The target is a putative PemK protein from Actinomycetes, and the binder is a nanobody.

Target sequence: MIRGAVYRVDLGEARRGHEQRSRRYGLVLSPTDMAWSVATIVPTSTRAQPAVFRPEIELGGVPTRFLVDQLRSIDVRFLHGEPAYFLHREEFEEVEVAVSRYLGL

Starting nanobody, numbered straight along the chain: QVQLVESGGGLVQAGGSLRLSCAASGYDSRLYENGWYRQAPGKERELVAGISSSGGYTYYADSVKGRFTISRDNAKNTVYLQMNSLKPEDTAVYYCAAERLFSEDEFYWGQGTQVTVSS

Every structure and every binding outcome here was computed; none was measured in a lab.

Take the starting nanobody as the first template. In its CDR2, S52 hydrogen-bonds to the target's E82. Is S52->T something I'd regret ordering, binding-wise? Not really; binding is predicted to stay about the same. T52 keeps the hydrogen bond to E82, probably because threonine keeps serine's hydroxyl and adds only a methyl group. The template stays as it was.

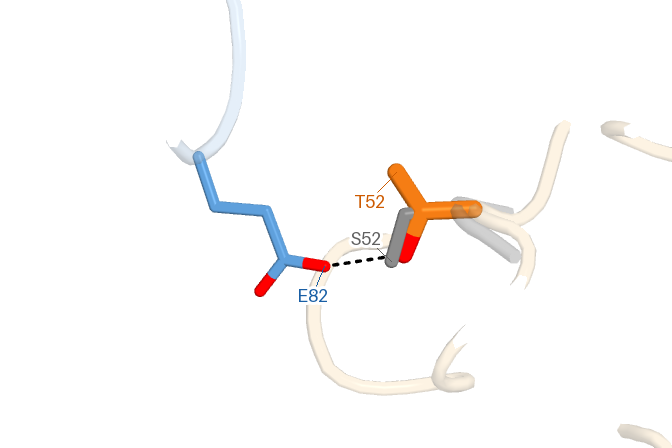
S52->T beside the target's E82, with the old side chain in gray, the new one in orange and the target in blue. In every panel, a dashed line is a polar contact in that particular model; some don't hold up in repeat predictions, and the text doesn't count them.

Now CDR1, where L31 packs against the target's G60 and E33 forms salt bridges with its R8 and R21. Is the L31->Y + E33->D mutant a stronger binder than the template? No, the two are predicted to be about equal. Y31 still packs on G60, and D33 pairs with R8 and R23 instead. Elsewhere, the binder's E99 loses its salt bridge with R8, and E104 its packing on R24. The likely reason for the tie is that position 33 keeps its negative charge among arginines. The template doesn't change.

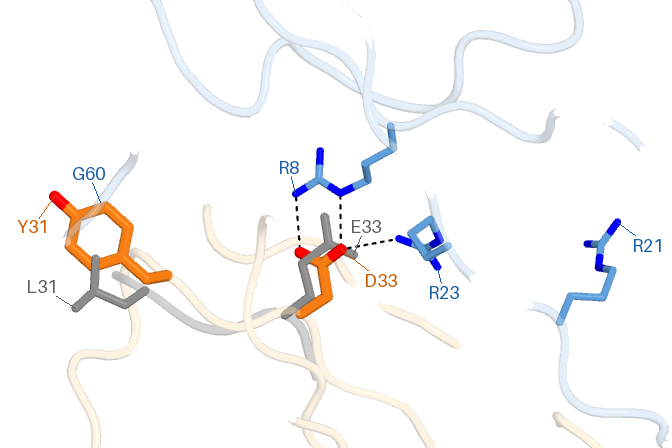
L31->Y and E33->D near the target's R8, R21, R23 and G60.

In CDR3, S103 makes only slight contact with the target's R23 and T46. Would you say S103->R is a gain or a loss for binding? Seemingly a loss, by the model's reckoning. R103 packs on V62 and its backbone hydrogen-bonds to R23, but the binder's R100 loses its own packing on V62, and E104 loses contacts with R24 and T46. One plausible cause is charge: this part of the target is already rich in arginine, so another positive side chain is poorly matched. The swap is dropped.

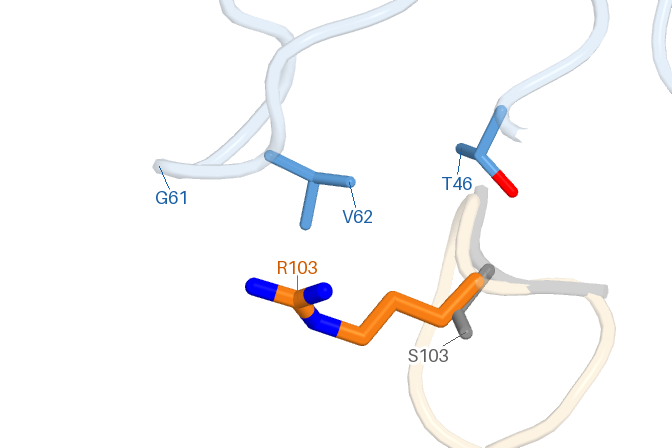
S103->R near the target's T46, G61 and V62.

Two positions along, D105 forms salt bridges with the target's R16 and R47. Would D105->N make the binder better? Probably not; it is predicted to be worse. N105 merely grazes R47, and the neighboring E104 no longer packs on R24. Asparagine is close to aspartate in size but has no charge, so the lost salt bridges are the likely cost. D105 stays in the template.

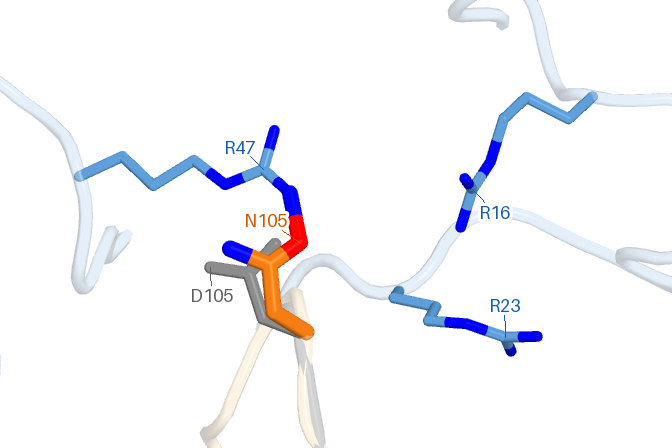
D105->N near the target's R16, R23 and R47.

Next, a double swap in CDR3. F102 packs among the target's V6, Y25, L59, A84 and Y85, while E104 has a salt bridge with R24 and hydrogen bonds around S45, T46 and R47. Should F102->Y + E104->S be avoided? Yes, predicted binding drops sharply, and the model can no longer place the binder with any confidence, so there are no new contacts to read. Serine is much shorter than glutamate, which may matter, but the pair can't be separated. Neither swap is kept.

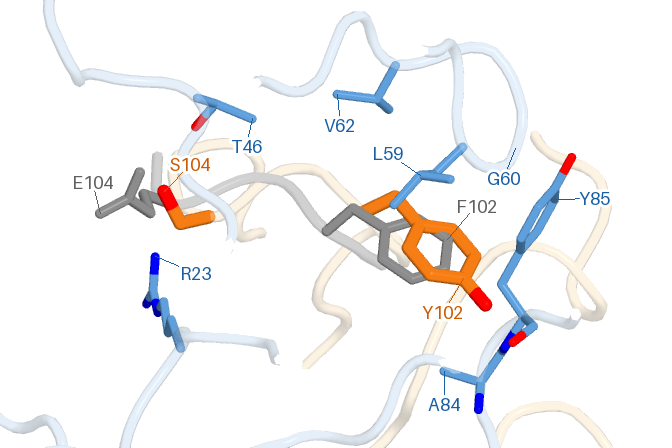
F102->Y and E104->S laid onto the template's pose, with the target's R23, T46, L59, G60, V62, A84 and Y85.

This mutant has three swaps: G56->S in CDR2, plus E99->S and S103->H in CDR3. G56 and S103 touch the target only lightly, at E82 and at R23 and T46 respectively; E99 has a salt bridge with R8 and packs on R23. Which direction does binding move? Downward, and by a lot, according to the prediction, with no dependable pose. Serine at 99 is both small and uncharged, so it may offer those arginines too little, though any of the three could be to blame. The template holds.

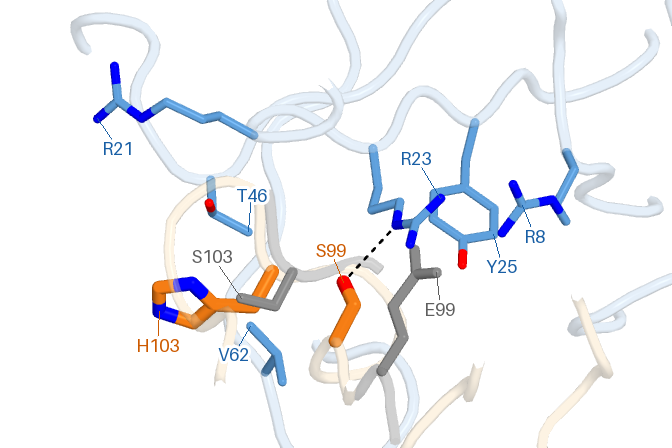
E99->S and S103->H near the target's R8, R21, R23, Y25, T46 and V62.

Another triple: E33->P in CDR1, Y57->L in CDR2 and F107->L in CDR3. E33 pairs with the target's R8 and R21, Y57 packs on G81 and E82, and F107 packs on R23. Is this one I'd regret ordering, binding-wise? Probably; predicted binding gets far worse, and the binder's placement becomes unreliable. Proline removes the negative charge facing the arginines, a likely contributor, but the trial doesn't isolate it. All three swaps are discarded.

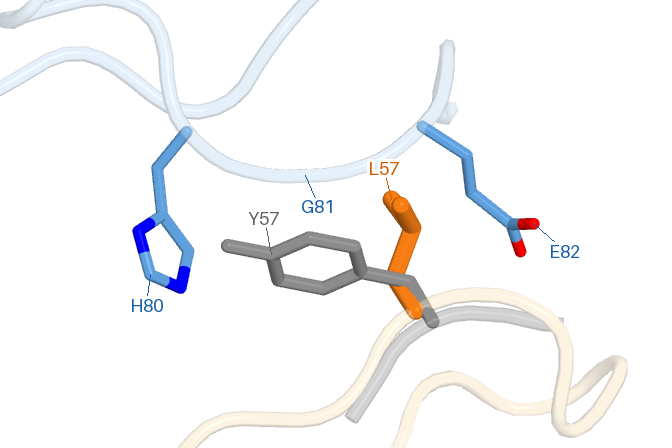
Y57->L laid onto the template's pose, with the target's H80, G81 and E82.

The same three template contacts at 33, 52 and 57 come up again: E33 with the target's R8 and R21, S52 with E82, and Y57 with G81 and E82. Is the E33->D + S52->T + Y57->T mutant a stronger binder than the template? Yes, it is predicted to be stronger. D33 now pairs with R8 and R23, T52 packs on R8 while keeping its bond to E82, and T57 packs on G81 and hydrogen-bonds to E82. This comes despite lost contacts from the binder's E99, R100 and E104. T57's small size and hydroxyl may suit E82, but the credit belongs to the trio. All three swaps carry forward.

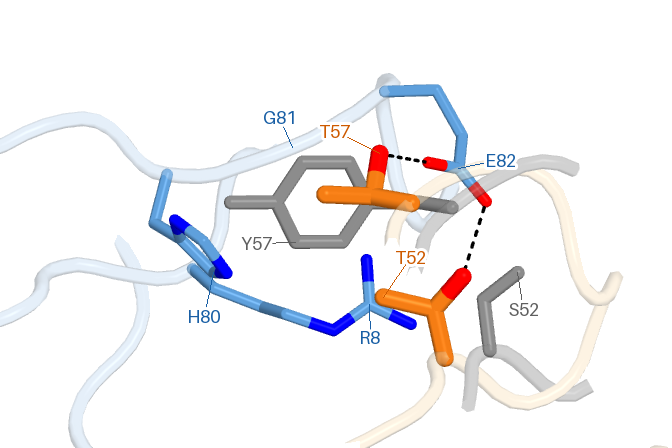
S52->T and Y57->T near the target's R8, H80, G81 and E82.

In this new template, E104 packs on the target's S45 and R47 and makes several hydrogen bonds with S45, T46 and R47. Would you call E104->Q a gain or a loss for binding? Seemingly neither; the prediction is a wash. Q104 keeps most of that hydrogen bonding, and the binder's D105 gains a salt bridge with R47. Glutamine is about as long as glutamate and still polar, which probably explains why losing the charge costs so little. E104 remains.

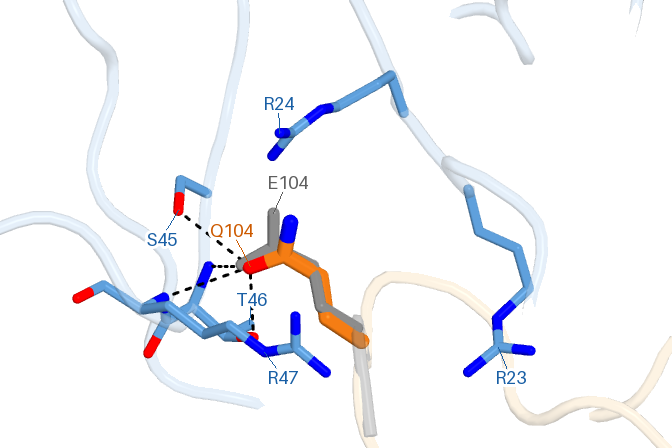
E104->Q near the target's R23, R24, S45, T46 and R47.

Would D33->E + T57->Y + E99->G make the binder better? In the template, D33 pairs with the target's R8 and R23, T57 packs on G81 and hydrogen-bonds to E82, and E99 packs on R23. Probably not; it is predicted to be far worse, with no trustworthy pose. The first two swaps restore residues the starting nanobody carried. Glycine at 99 has no side chain to lay against R23, so it draws suspicion, but not proof. The template stands.

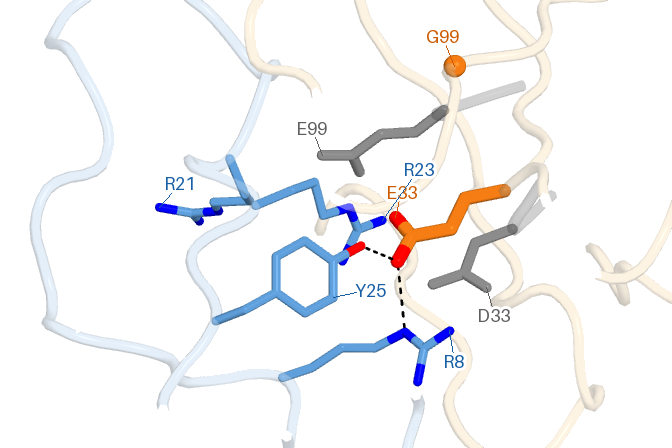
D33->E and E99->G near the target's R8, R21, R23 and Y25.

Position 99 again, this time alone, with E99 packing on the target's R23. Should E99->W be avoided? No, it is predicted to improve binding. W99 still packs on R23, and nearby binder residues gain contacts: R100 with V62, E104 with R24, and D105 with R47 through a salt bridge. Tryptophan's broad aromatic face probably suits an arginine side chain well. W99 joins the template.

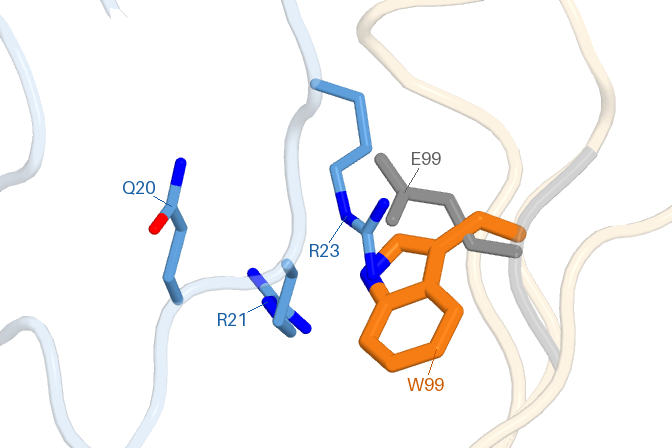
E99->W near the target's Q20, R21 and R23.

Three CDR3 swaps come together here: L101->F, F102->I and D105->E. L101 lightly touches the target's R8, Y25 and V62; F102 packs on Y25, L59, A84 and Y85, with a backbone hydrogen bond to Y25; D105 has a salt bridge with R47. Which direction does binding move? Steeply downward, the model predicts, and it can't settle on a pose. Isoleucine is greasy but lacks phenylalanine's aromatic ring, which may count here, though the three effects are tangled. None is adopted.

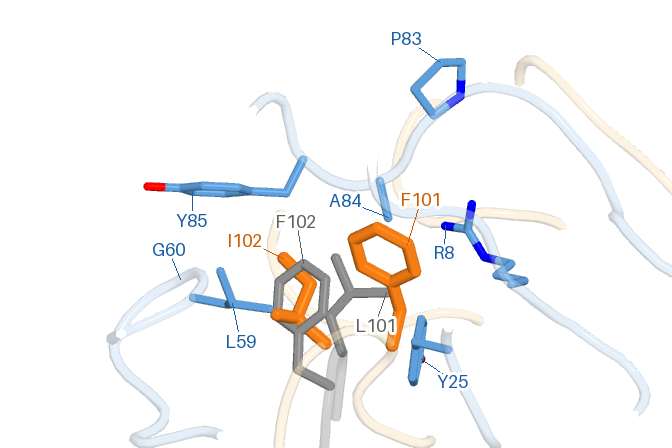
L101->F and F102->I laid onto the template's pose, with the target's R8, Y25, L59, G60, P83, A84 and Y85.

R100, also in CDR3, packs on the target's V62, and its side chain hydrogen-bonds to the backbone of G60. D105 still pairs with R47. Is R100->G + D105->E something I'd regret ordering, binding-wise? Probably; binding is predicted to be much worse, again without a reliable pose. Glycine gives up everything R100's side chain does, a likely part of the loss, but D105->E can't be cleared. Both positions stay as they were.

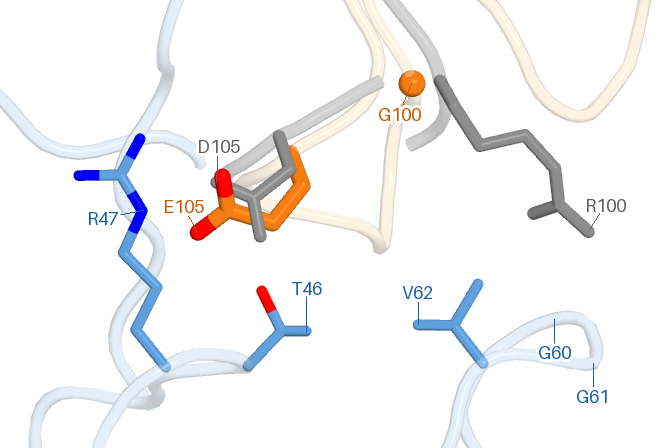
R100->G and D105->E laid onto the template's pose, with the target's T46, R47, G60, G61 and V62.

Consider L31->S + T52->G + G56->R. L31 brushes the target's G60, T52 packs on R8 and E82 and hydrogen-bonds to E82, and G56 brushes E82. Is this mutant a stronger binder than the template? No, it is predicted to be far weaker, and its placement is uncertain. Glycine at 52 removes the hydroxyl that bonds to E82, a plausible factor among three swaps that can't be told apart. The template is unchanged.

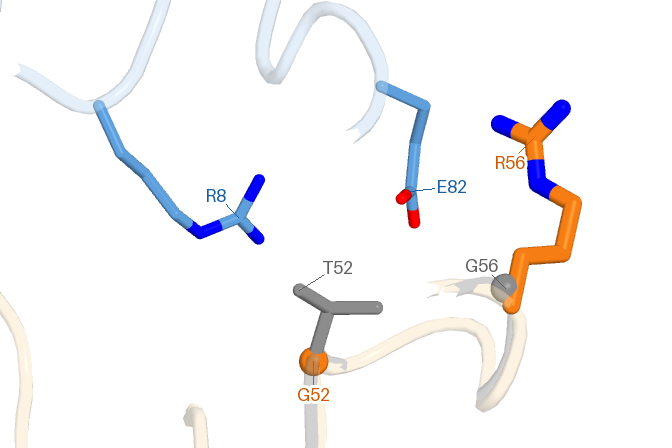
T52->G and G56->R laid onto the template's pose, with the target's R8 and E82.

What of CDR1's L31->Y by itself, where leucine only brushes the target's G60? A gain or a loss for binding? Seemingly neither; the prediction is level. Y31 packs more fully on G60, and the binder's F102 picks up V62. The larger ring probably explains the fuller contact, but that alone doesn't raise the predicted binding. L31 stays for now.

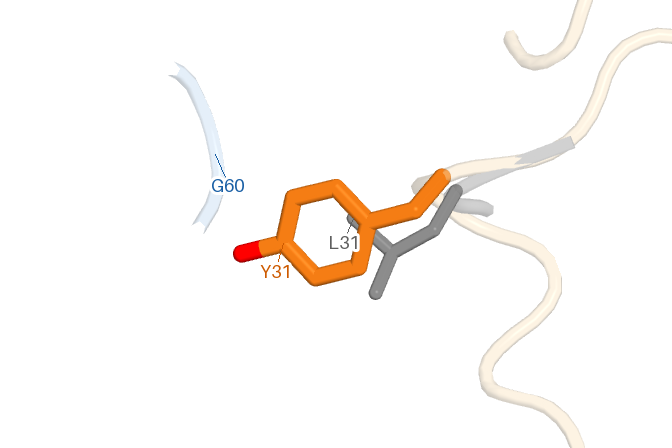
L31->Y near the target's G60.

G56 in CDR2 grazes the target's E82, and F102 in CDR3 packs on Y25, L59, A84 and Y85 while its backbone hydrogen-bonds to Y25. Would G56->Y + F102->M make the binder better? Probably not; it looks much worse in the prediction, and no believable pose emerges. Methionine is hydrophobic but not aromatic, so the missing ring may hurt, with Y56 an equally open suspect. Both swaps are rejected.

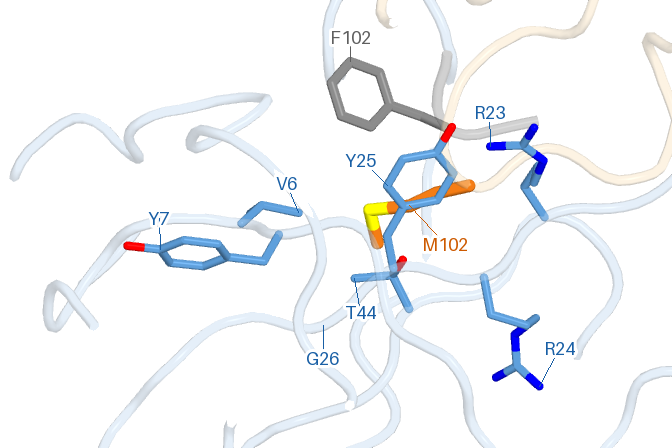
F102->M laid onto the template's pose, with the target's V6, Y7, R23, R24, Y25, G26 and T44.

Near the end of CDR3, F107 packs on the target's R21. Should F107->M be avoided? Not necessarily; it is predicted to be neutral. M107 has no lasting contact with the target, and the binder's W109 lets go of E19. Since dropping the contact with R21 changes so little, it was probably worth little to begin with. F107 stays.

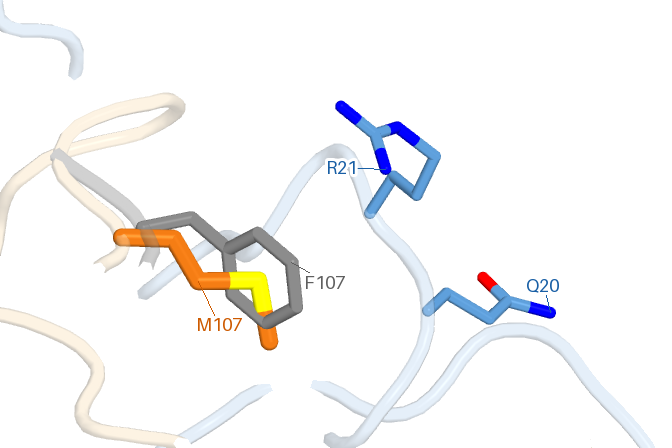
F107->M near the target's Q20 and R21.

Now pair L31->Y with F107->T. L31 brushes the target's G60, and F107 packs on R21. Which direction does binding move? Upward, the model predicts. Y31 packs on G60 and T107 hydrogen-bonds to R23. D33 adds a salt bridge with R21, and the backbones of the binder's R45 and L47 hydrogen-bond to Q20, while W109 loses E19. Threonine's small polar side chain may suit R23 better than a ring did. L31->Y was flat alone, so F107->T or the pairing seems to matter, but F107->T is untested by itself. Both swaps enter the template.

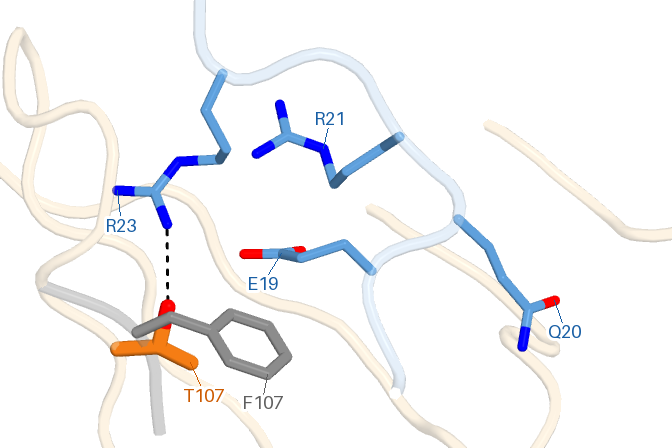
F107->T near the target's E19, Q20, R21 and R23.

Back in CDR2, G56 grazes the target's E82, and T57 packs on G81 and hydrogen-bonds to E82. Is G56->K + T57->I something I'd regret ordering, binding-wise? Probably; predicted binding gets far worse. K56 and I57 both merely graze E82, D33 loses R21, and R45 and L47 lose their bonds to Q20. Isoleucine has no hydroxyl to bond with E82, a likely part of the loss, though K56 may share the blame. The template keeps G56 and T57.

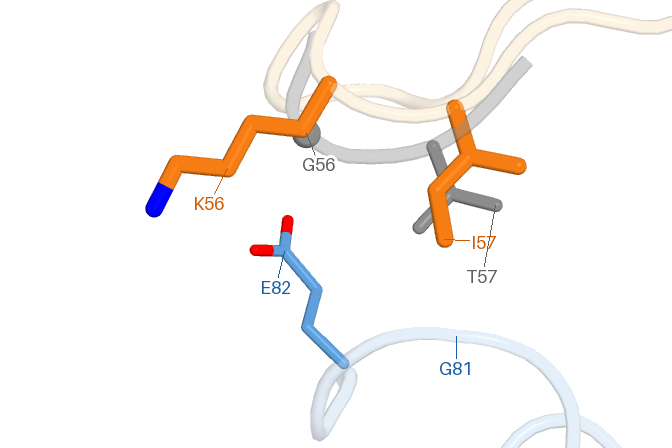
G56->K and T57->I near the target's G81 and E82.

That leaves the template from the L31->Y + F107->T mutant as the best design overall, predicted to bind far better than the starting nanobody. It carries L31->Y, E33->D, S52->T, Y57->T, E99->W and F107->T.

Best design: QVQLVESGGGLVQAGGSLRLSCAASGYDSRYYDNGWYRQAPGKERELVAGITSSGGTTYYADSVKGRFTISRDNAKNTVYLQMNSLKPEDTAVYYCAAWRLFSEDETYWGQGTQVTVSS

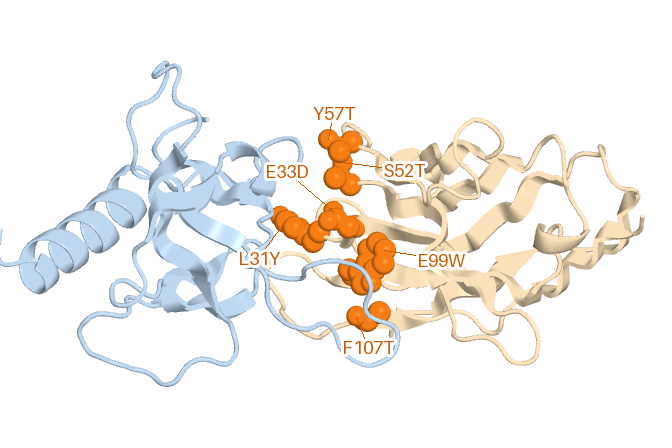
The whole final complex, with the target in pale blue, the binder in pale orange and the side chains that differ from the start as orange spheres.

So what does this target want from a binder? The predictions favor a CDR3 that meets its arginines with the right partners. Position 105 wants aspartate: losing the charge weakens predicted binding, and glutamate appears only in failed combinations. Position 33 wants an acid too, with aspartate in the best design. Position 99 favors tryptophan against R21 and R23, while serine and glycine appear only in mutants that collapse.

At 104, a long polar side chain serves S45, T46 and R47, and glutamate and glutamine come out level. Phenylalanine at 102 fills the pocket of Y25, L59, A84 and Y85; tyrosine, isoleucine and methionine all sit in failed mutants, though never alone. Keeping R100, for G60 and V62, looks prudent on similar evidence.

Facing E82, small hydroxyl side chains do well: serine or threonine at 52, and threonine at 57. Position 107 is forgiving, with threonine in the best design, and 31 takes leucine or tyrosine. As for what to avoid, the clearest warning is extra positive charge at 103. Replacing G56 is also a poor bet, since all four attempts fail, but each had company, so that lesson remains a suspicion.